The starting design is a 67-residue helical minibinder that rests its second and third helices against an archaeal KaiC-like domain-containing protein.

Starting design: MSKREFKKTRKELIKEIEKLLEKISDPFIRAIMEIVLKQILEDPDASEKELNRKLEKLVKIVKENAN

Target: MNIDELKKRLKEYNEPLSLGINTSLSAYIDTIKLLMDEFTSNKNIHLIYISATIPSRSISSILEIYGIDEKKVFYVDCISHLMMNVAESKENTVYVESPTMLENIMLKTQYILNKNVKDVAVVVVDSINSLAIHNDMKILSEFLHLFVTFLRSRNSYMVILSIKEQATQEIMSIINFVSDETLEVD

Modelled complex:
Amino acid sequence: MNIDELKKRLKEYNEPLSLGINTSLSAYIDTIKLLMDEFTSNKNIHLIYISATIPSRSISSILEIYGIDEKKVFYVDCISHLMMNVAESKENTVYVESPTMLENIMLKTQYILNKNVKDVAVVVVDSINSLAIHNDMKILSEFLHLFVTFLRSRNSYMVILSIKEQATQEIMSIINFVSDETLEVD
Amino acid sequence: MSKREFKKTRKELIKEIEKLLEKISDPFIRAIMEIVLKQILEDPDASEKELNRKLEKLVKIVKENAN
Repeated sequence: MNIDELKKRLKEYNEPLSLGINTSLSAYIDTIKLLMDEFTSNKNIHLIYISATIPSRSISSILEIYGIDEKKVFYVDCISHLMMNVAESKENTVYVESPTMLENIMLKTQYILNKNVKDVAVVVVDSINSLAIHNDMKILSEFLHLFVTFLRSRNSYMVILSIKEQATQEIMSIINFVSDETLEVD
Repeated sequence: MSKREFKKTRKELIKEIEKLLEKISDPFIRAIMEIVLKQILEDPDASEKELNRKLEKLVKIVKENAN
């Protein structure tokens, strides 16, 4: 499906589910923009962005270029310390030292939800491809299943991003197993 | 004239971005920044002032990811 079709599909969801989105590299930025707009503006719910592909500061700055409102956005940044730099104290961002620390990713997400979100939220994993570089596939699969189950108990959406050009058959099998629906975006 | 000065400033910003992109070692991050650059330049609704502001922001983002 294209971005316009994805926009229509996202609007049709009226209750939480686990969603896999396998996006082309060329549609990656538009997919992120659409997720931010649909969930934080149209559905008016908090979004927790797990950044394991690009530093959260870079994602936030890119979204600012496009005028995306981040008032309801929190980041769990898993990659900034590994790539280059000292953790920055930001009011909407928590840091995990490495994308290998899956338990800490879940704990930081739980912390944000418990502190800031009363009802429904959305958690976006960007991306399963990036987590797969740093983790054993069996461990990653078990983690994602546990994470989806936890969010279901919190009446919250789970969105797992995959980049088509980086996807393997094993990665796609994991997404299809843990997701209620999987979308292909170009 | 501001139109001519604006185009000179835009060309300088694009050239700086292109040089910084070559310093990004991760080919995926580089490709993402190239897509953002293309989208900024192709936005039909952006004023010339808004275009330059977005390019200035992109310079900072690309610099932060260049090693």

The binder's helix 2 lays hydrophobic side chains across target Leu25, Tyr28, Ile29, Ile54 and Ile62. Its helix 3 follows the target helix bearing Arg57, Ser58, Glu64 and Ile65, mixing nonpolar contacts with salt bridges. Every structure and binding effect described here is computed, not measured.

Problem: With the starting design as incumbent, what does p.Val36Phe do in the binder's helix 2?

Solution: The mutation is computed to be unfavorable. Phenylalanine keeps valine's contacts with target Ile29 and Ile62 and reaches Ile65 and Tyr66, but binder Ile32 and Met33 lose contacts. The ring may crowd its neighbors.

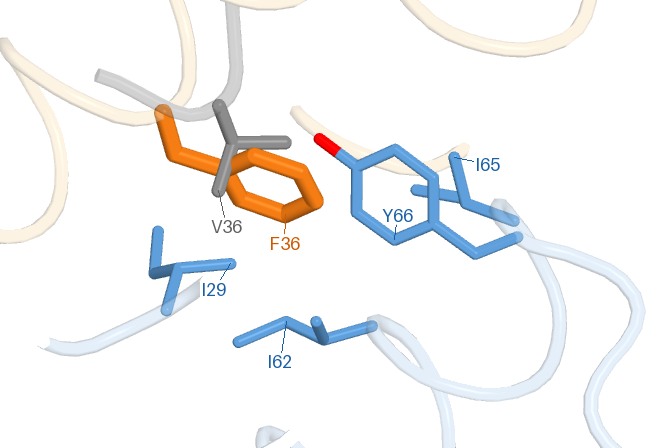
Mutation p.Val36Phe, old side chain gray and new orange, with target Ile29, Ile62, Ile65 and Tyr66 in blue. Throughout, dashed lines are the polar contacts of just the one model drawn; the text counts only contacts that most of the models share.

Problem: How does p.Ile32Leu, one turn earlier, fare?

Solution: It gives a poorer predicted binder. Leucine still meets target Tyr28 and Ile29 but misses Ile54. Since the side chains are isomers, shape probably matters: isoleucine branches at the beta carbon, next to the backbone, and leucine farther out.

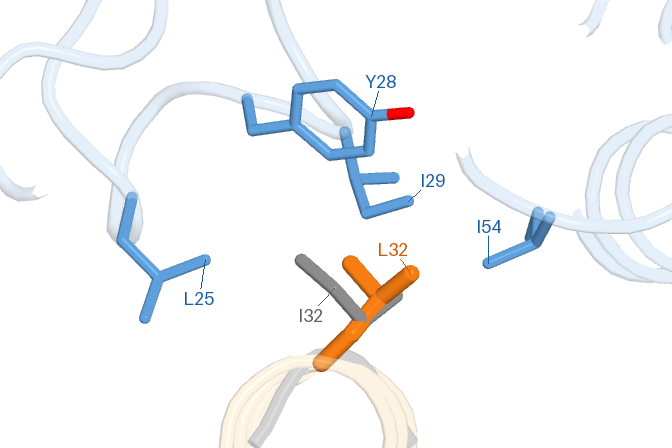
Mutation p.Ile32Leu with target Leu25, Tyr28, Ile29 and Ile54.

Problem: What follows from adding charge to helix 2 with p.Gln39Lys?

Solution: The predicted binder is poorer. Glutamine hydrogen-bonds to target Asp30 and Tyr66, whereas lysine only forms a salt bridge with Asp30. That pairing apparently cannot make up for losing the tyrosine.

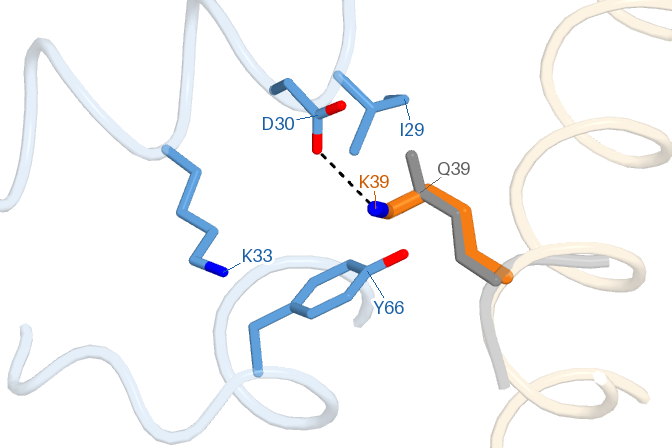
Mutation p.Gln39Lys with target Asp30, Lys33 and Tyr66.

Problem: What happens when p.Ile32Val removes a carbon?

Solution: This trial is computed to be favorable and supplies the new incumbent. Valine preserves the contacts with target Tyr28, Ile29 and Ile54, while binder Ala31 now reaches target Leu25. A smaller beta-branched residue may let the helix settle more snugly.

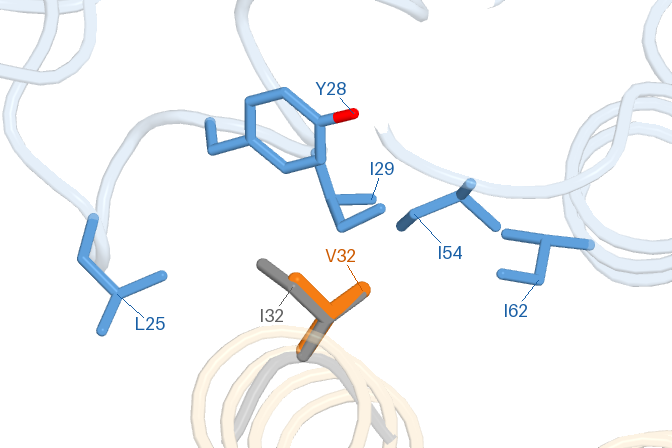
Mutation p.Ile32Val with target Leu25, Tyr28, Ile29 and Ile54.

Problem: How does p.Ala31Ile/p.Ile35Gln/p.Ile61Met/p.Glu64Arg, spanning helices 2 and 3, compare?

Solution: It is a far poorer predicted binder. Binder position 31 still touches target Leu25, but Gln35 trades nonpolar contact with that leucine for a hydrogen bond to its backbone. Binder Met61 loses target Ser58. Binder Arg64 hydrogen-bonds to target Ser61, yet puts positive charge beside target Arg57 where a salt bridge was. Repulsion plausibly contributes, though no mutation is isolated.

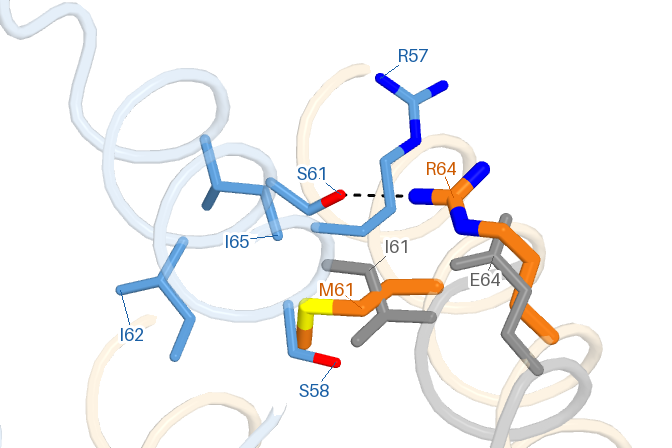
Mutations p.Ile61Met/p.Glu64Arg with target Arg57, Ser58 and Ser61.

Problem: What does p.Leu58Ala do in helix 3?

Solution: Shortening this side chain is computed to be unfavorable. Both residues merely graze target Ile65, so direct contact explains little. Binder Val36 loses target Ile62, suggesting an indirect effect on how the helices sit.

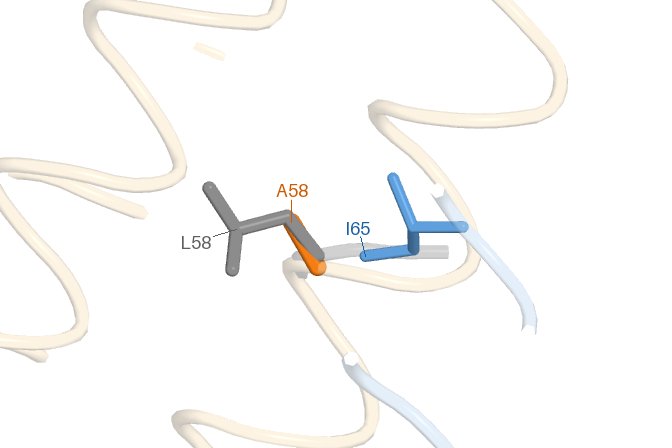
Mutation p.Leu58Ala with target Ile65.

Problem: Where does p.Ala31Ser/p.Gln39Arg/p.Ile61Val/p.Glu64Asp stand against the incumbent?

Solution: It is the poorer predicted binder. Binder Arg39 pairs with target Asp30 and the Ser26 backbone but abandons Tyr66, and binder Val61 loses target Ile65. Binder Ser31 and Asp64 retain target Leu25 and Arg57, respectively. Losing the tyrosine echoes the lysine trial, although the cause remains open.

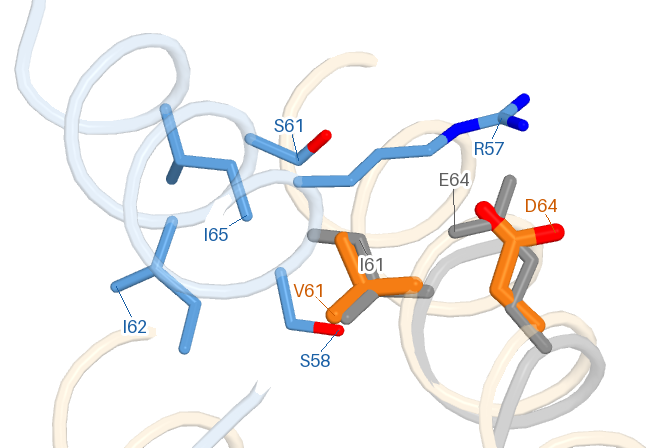
Mutations p.Ile61Val/p.Glu64Asp with target Arg57, Ser58 and Ile65.

Problem: What comes of p.Thr9Ile/p.Gln39Asp/p.Lys57Ile/p.Ile61Val, spread over three helices?

Solution: A better predicted binder results and becomes the incumbent. Binder Ile57 lies against target Ser61, Glu64 and Ile65, while binder Arg53 takes over the lysine's salt bridge to target Glu64. Binder Asp39 keeps the hydrogen bond to target Tyr66 despite the like charge of nearby Asp30. Binder Val61 retains only target Ser58, but binder Val36 gains target Ile65 and Tyr66. Binder position 9 has no lasting target contact before or after. Broader nonpolar coverage may explain the gain, which belongs to the whole set.

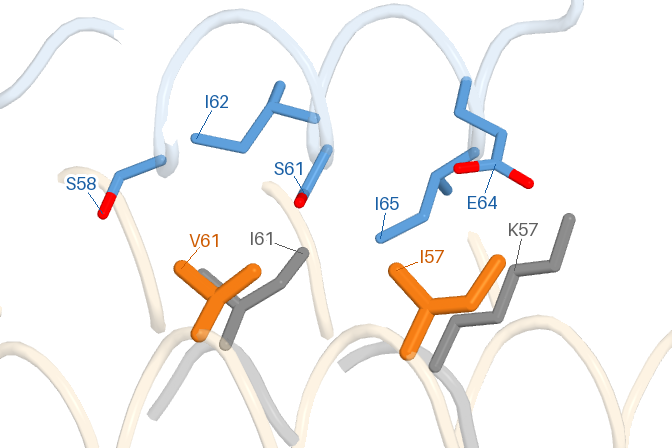
Mutations p.Lys57Ile/p.Ile61Val with target Ser58, Ser61, Glu64 and Ile65.

Problem: What happens when p.Phe28Val removes a ring from helix 2?

Solution: Predicted binding is about unchanged, and the incumbent stays. Valine keeps target Leu25, Tyr28 and Ile163, exchanging Thr53 for Gln166. A smaller hydrophobic residue seems sufficient here.

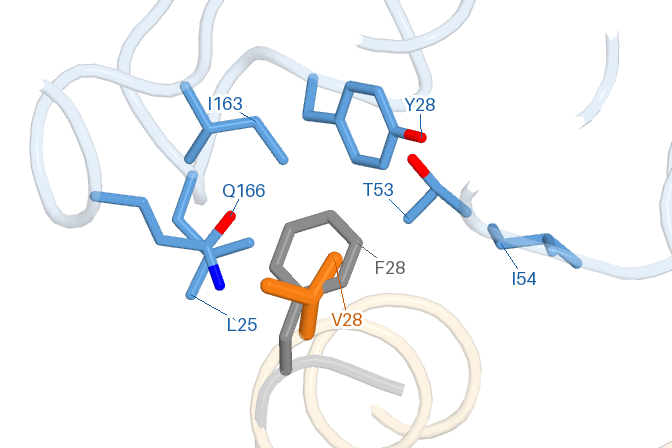
Mutation p.Phe28Val with target Leu25, Tyr28, Thr53, Ile163 and Gln166.

Problem: How do helices 2 and 3 respond to p.Ala31Ser/p.Val36Lys/p.Ile40Asn/p.Leu58His?

Solution: The combination is computed to be strongly unfavorable. The binder cannot be placed reliably, so its new contacts are unknown. In the incumbent, Val36 nestles among target Ile29, Ile62, Ile65 and Tyr66, and binder Ile40 also covers Ile65. Burying charged or polar groups there is probably costly, because they must shed water.

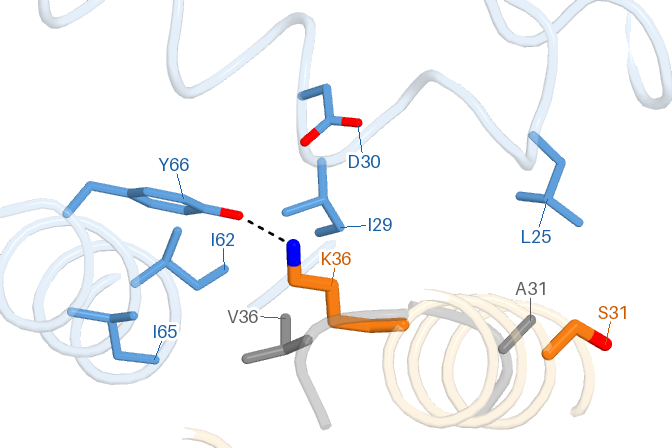
Mutations p.Ala31Ser/p.Val36Lys with target Leu25, Ile29, Ile62 and Tyr66.

Problem: What does a hydroxyl, introduced by p.Val32Thr, do?

Solution: It is computed to be roughly neutral, so valine remains. Threonine holds target Tyr28 and Ile29 but loses Ile54, while binder Ile35 gains target Ser26. Threonine is also beta-branched, so that shape may matter more than touching Ile54.

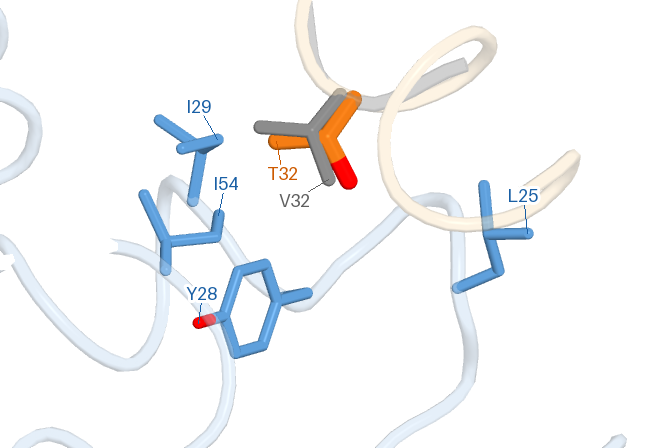
Mutation p.Val32Thr with target Tyr28, Ile29 and Ile54.

Problem: What is the joint effect of p.Arg4Pro/p.Phe28Val/p.Val32Thr/p.Glu64Asp?

Solution: The predicted binder is comparable, leaving the incumbent in place. Binder position 4, in helix 1, makes no persistent target contact either way. Binder Val28 again swaps target Thr53 for Gln166, binder Thr32 keeps target Ile29 and Ile54 without Tyr28, and binder Asp64 preserves the salt bridge to target Arg57.

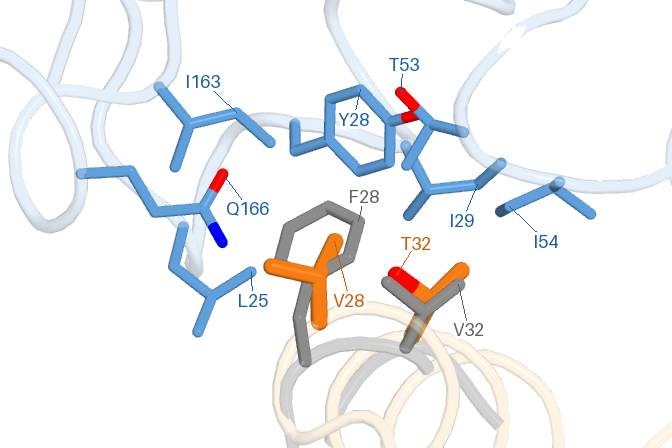
Mutations p.Phe28Val/p.Val32Thr with target Tyr28, Ile29, Ile54 and Gln166.

Problem: How does p.Val32Leu/p.Ile57Arg/p.Leu58Tyr/p.Glu64Leu, mostly in helix 3, fare?

Solution: This trial yields a much poorer predicted binder. Binder Leu32 again misses target Ile54, and its neighbors Phe28, Ala31 and Met33 lose contacts. Binder Arg57 pairs with target Glu64 but leaves Ser61, while binder Leu64 forfeits the salt bridge to target Arg57. Binder Tyr58, like leucine, only brushes target Ile65. Several losses probably add up.

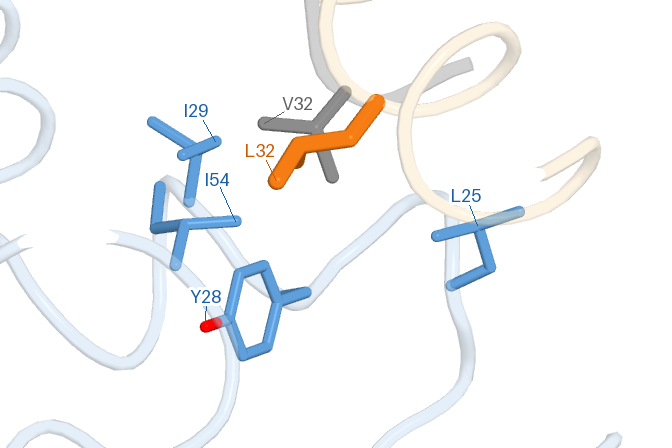
Mutation p.Val32Leu with target Leu25, Tyr28, Ile29 and Ile54.

Problem: What results from p.Phe28Ala/p.Ile29Leu/p.Asp39Val/p.Ile57Leu, mostly in helix 2?

Solution: Together these mutations are computed to be highly unfavorable. No dependable arrangement of the complex emerges. Alanine may be too small to cover target Leu25 and Ile163, and valine's side chain cannot hydrogen-bond to target Tyr66, but either new leucine could also contribute.

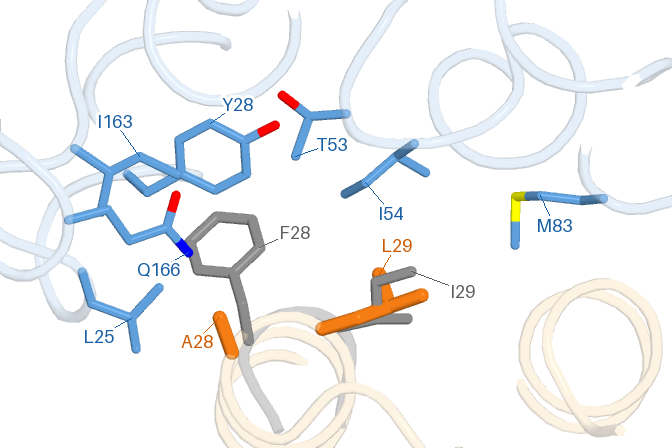
Mutations p.Phe28Ala/p.Ile29Leu with target Leu25, Thr53, Met83 and Ile163.

Problem: What does p.Glu64Asp do on its own?

Solution: Computed binding stays about level, and the incumbent is kept. The shorter acid maintains the salt bridge to target Arg57, while a hydrogen bond to target Ser58 gives way to a backbone hydrogen bond with Asn85. Charge appears more important than length.

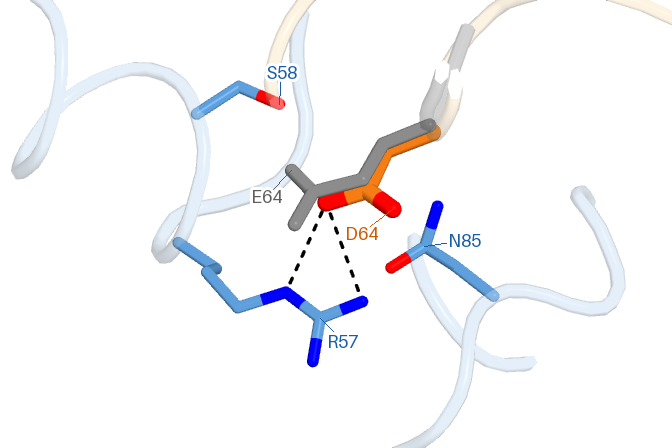
Mutation p.Glu64Asp with target Arg57, Ser58 and Asn85.

The best predicted binder overall carries p.Thr9Ile/p.Ile32Val/p.Gln39Asp/p.Lys57Ile/p.Ile61Val. It is computed to improve on the start, and its interface is modelled with confidence.

Final design: MSKREFKKIRKELIKEIEKLLEKISDPFIRAVMEIVLKDILEDPDASEKELNRKLEILVKVVKENAN

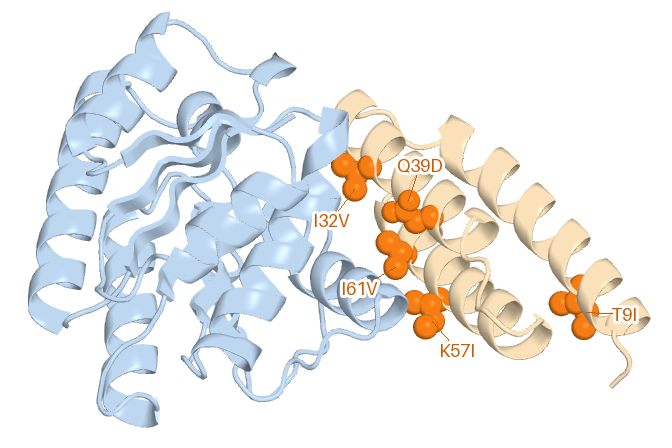
The final complex, target pale blue and binder pale orange, with side chains that differ from the start as orange spheres.

Against this target, the predictions favor a compact, mostly nonpolar face on helix 2. Binder position 36 suits valine, seated among target Ile29, Ile62, Ile65 and Tyr66. Binder position 32 prefers a small beta-branched residue, valine or threonine, and position 28 accepts phenylalanine or valine over target Leu25 and Ile163. At the edges, they favor a hydrogen-bond partner for target Tyr66 at binder position 39 and an acid facing target Arg57 at binder position 64. In helix 3, Leu58 is worth keeping, while Ile57 and Val61 are supported only as part of a combination.

The predictions argue against binder Phe36, Leu32, Lys39 and Ala58. Less certainly, because the evidence comes from combined mutations, they also discourage polar residues at binder positions 36 and 40, alanine at 28, and removing the negative charge at 64.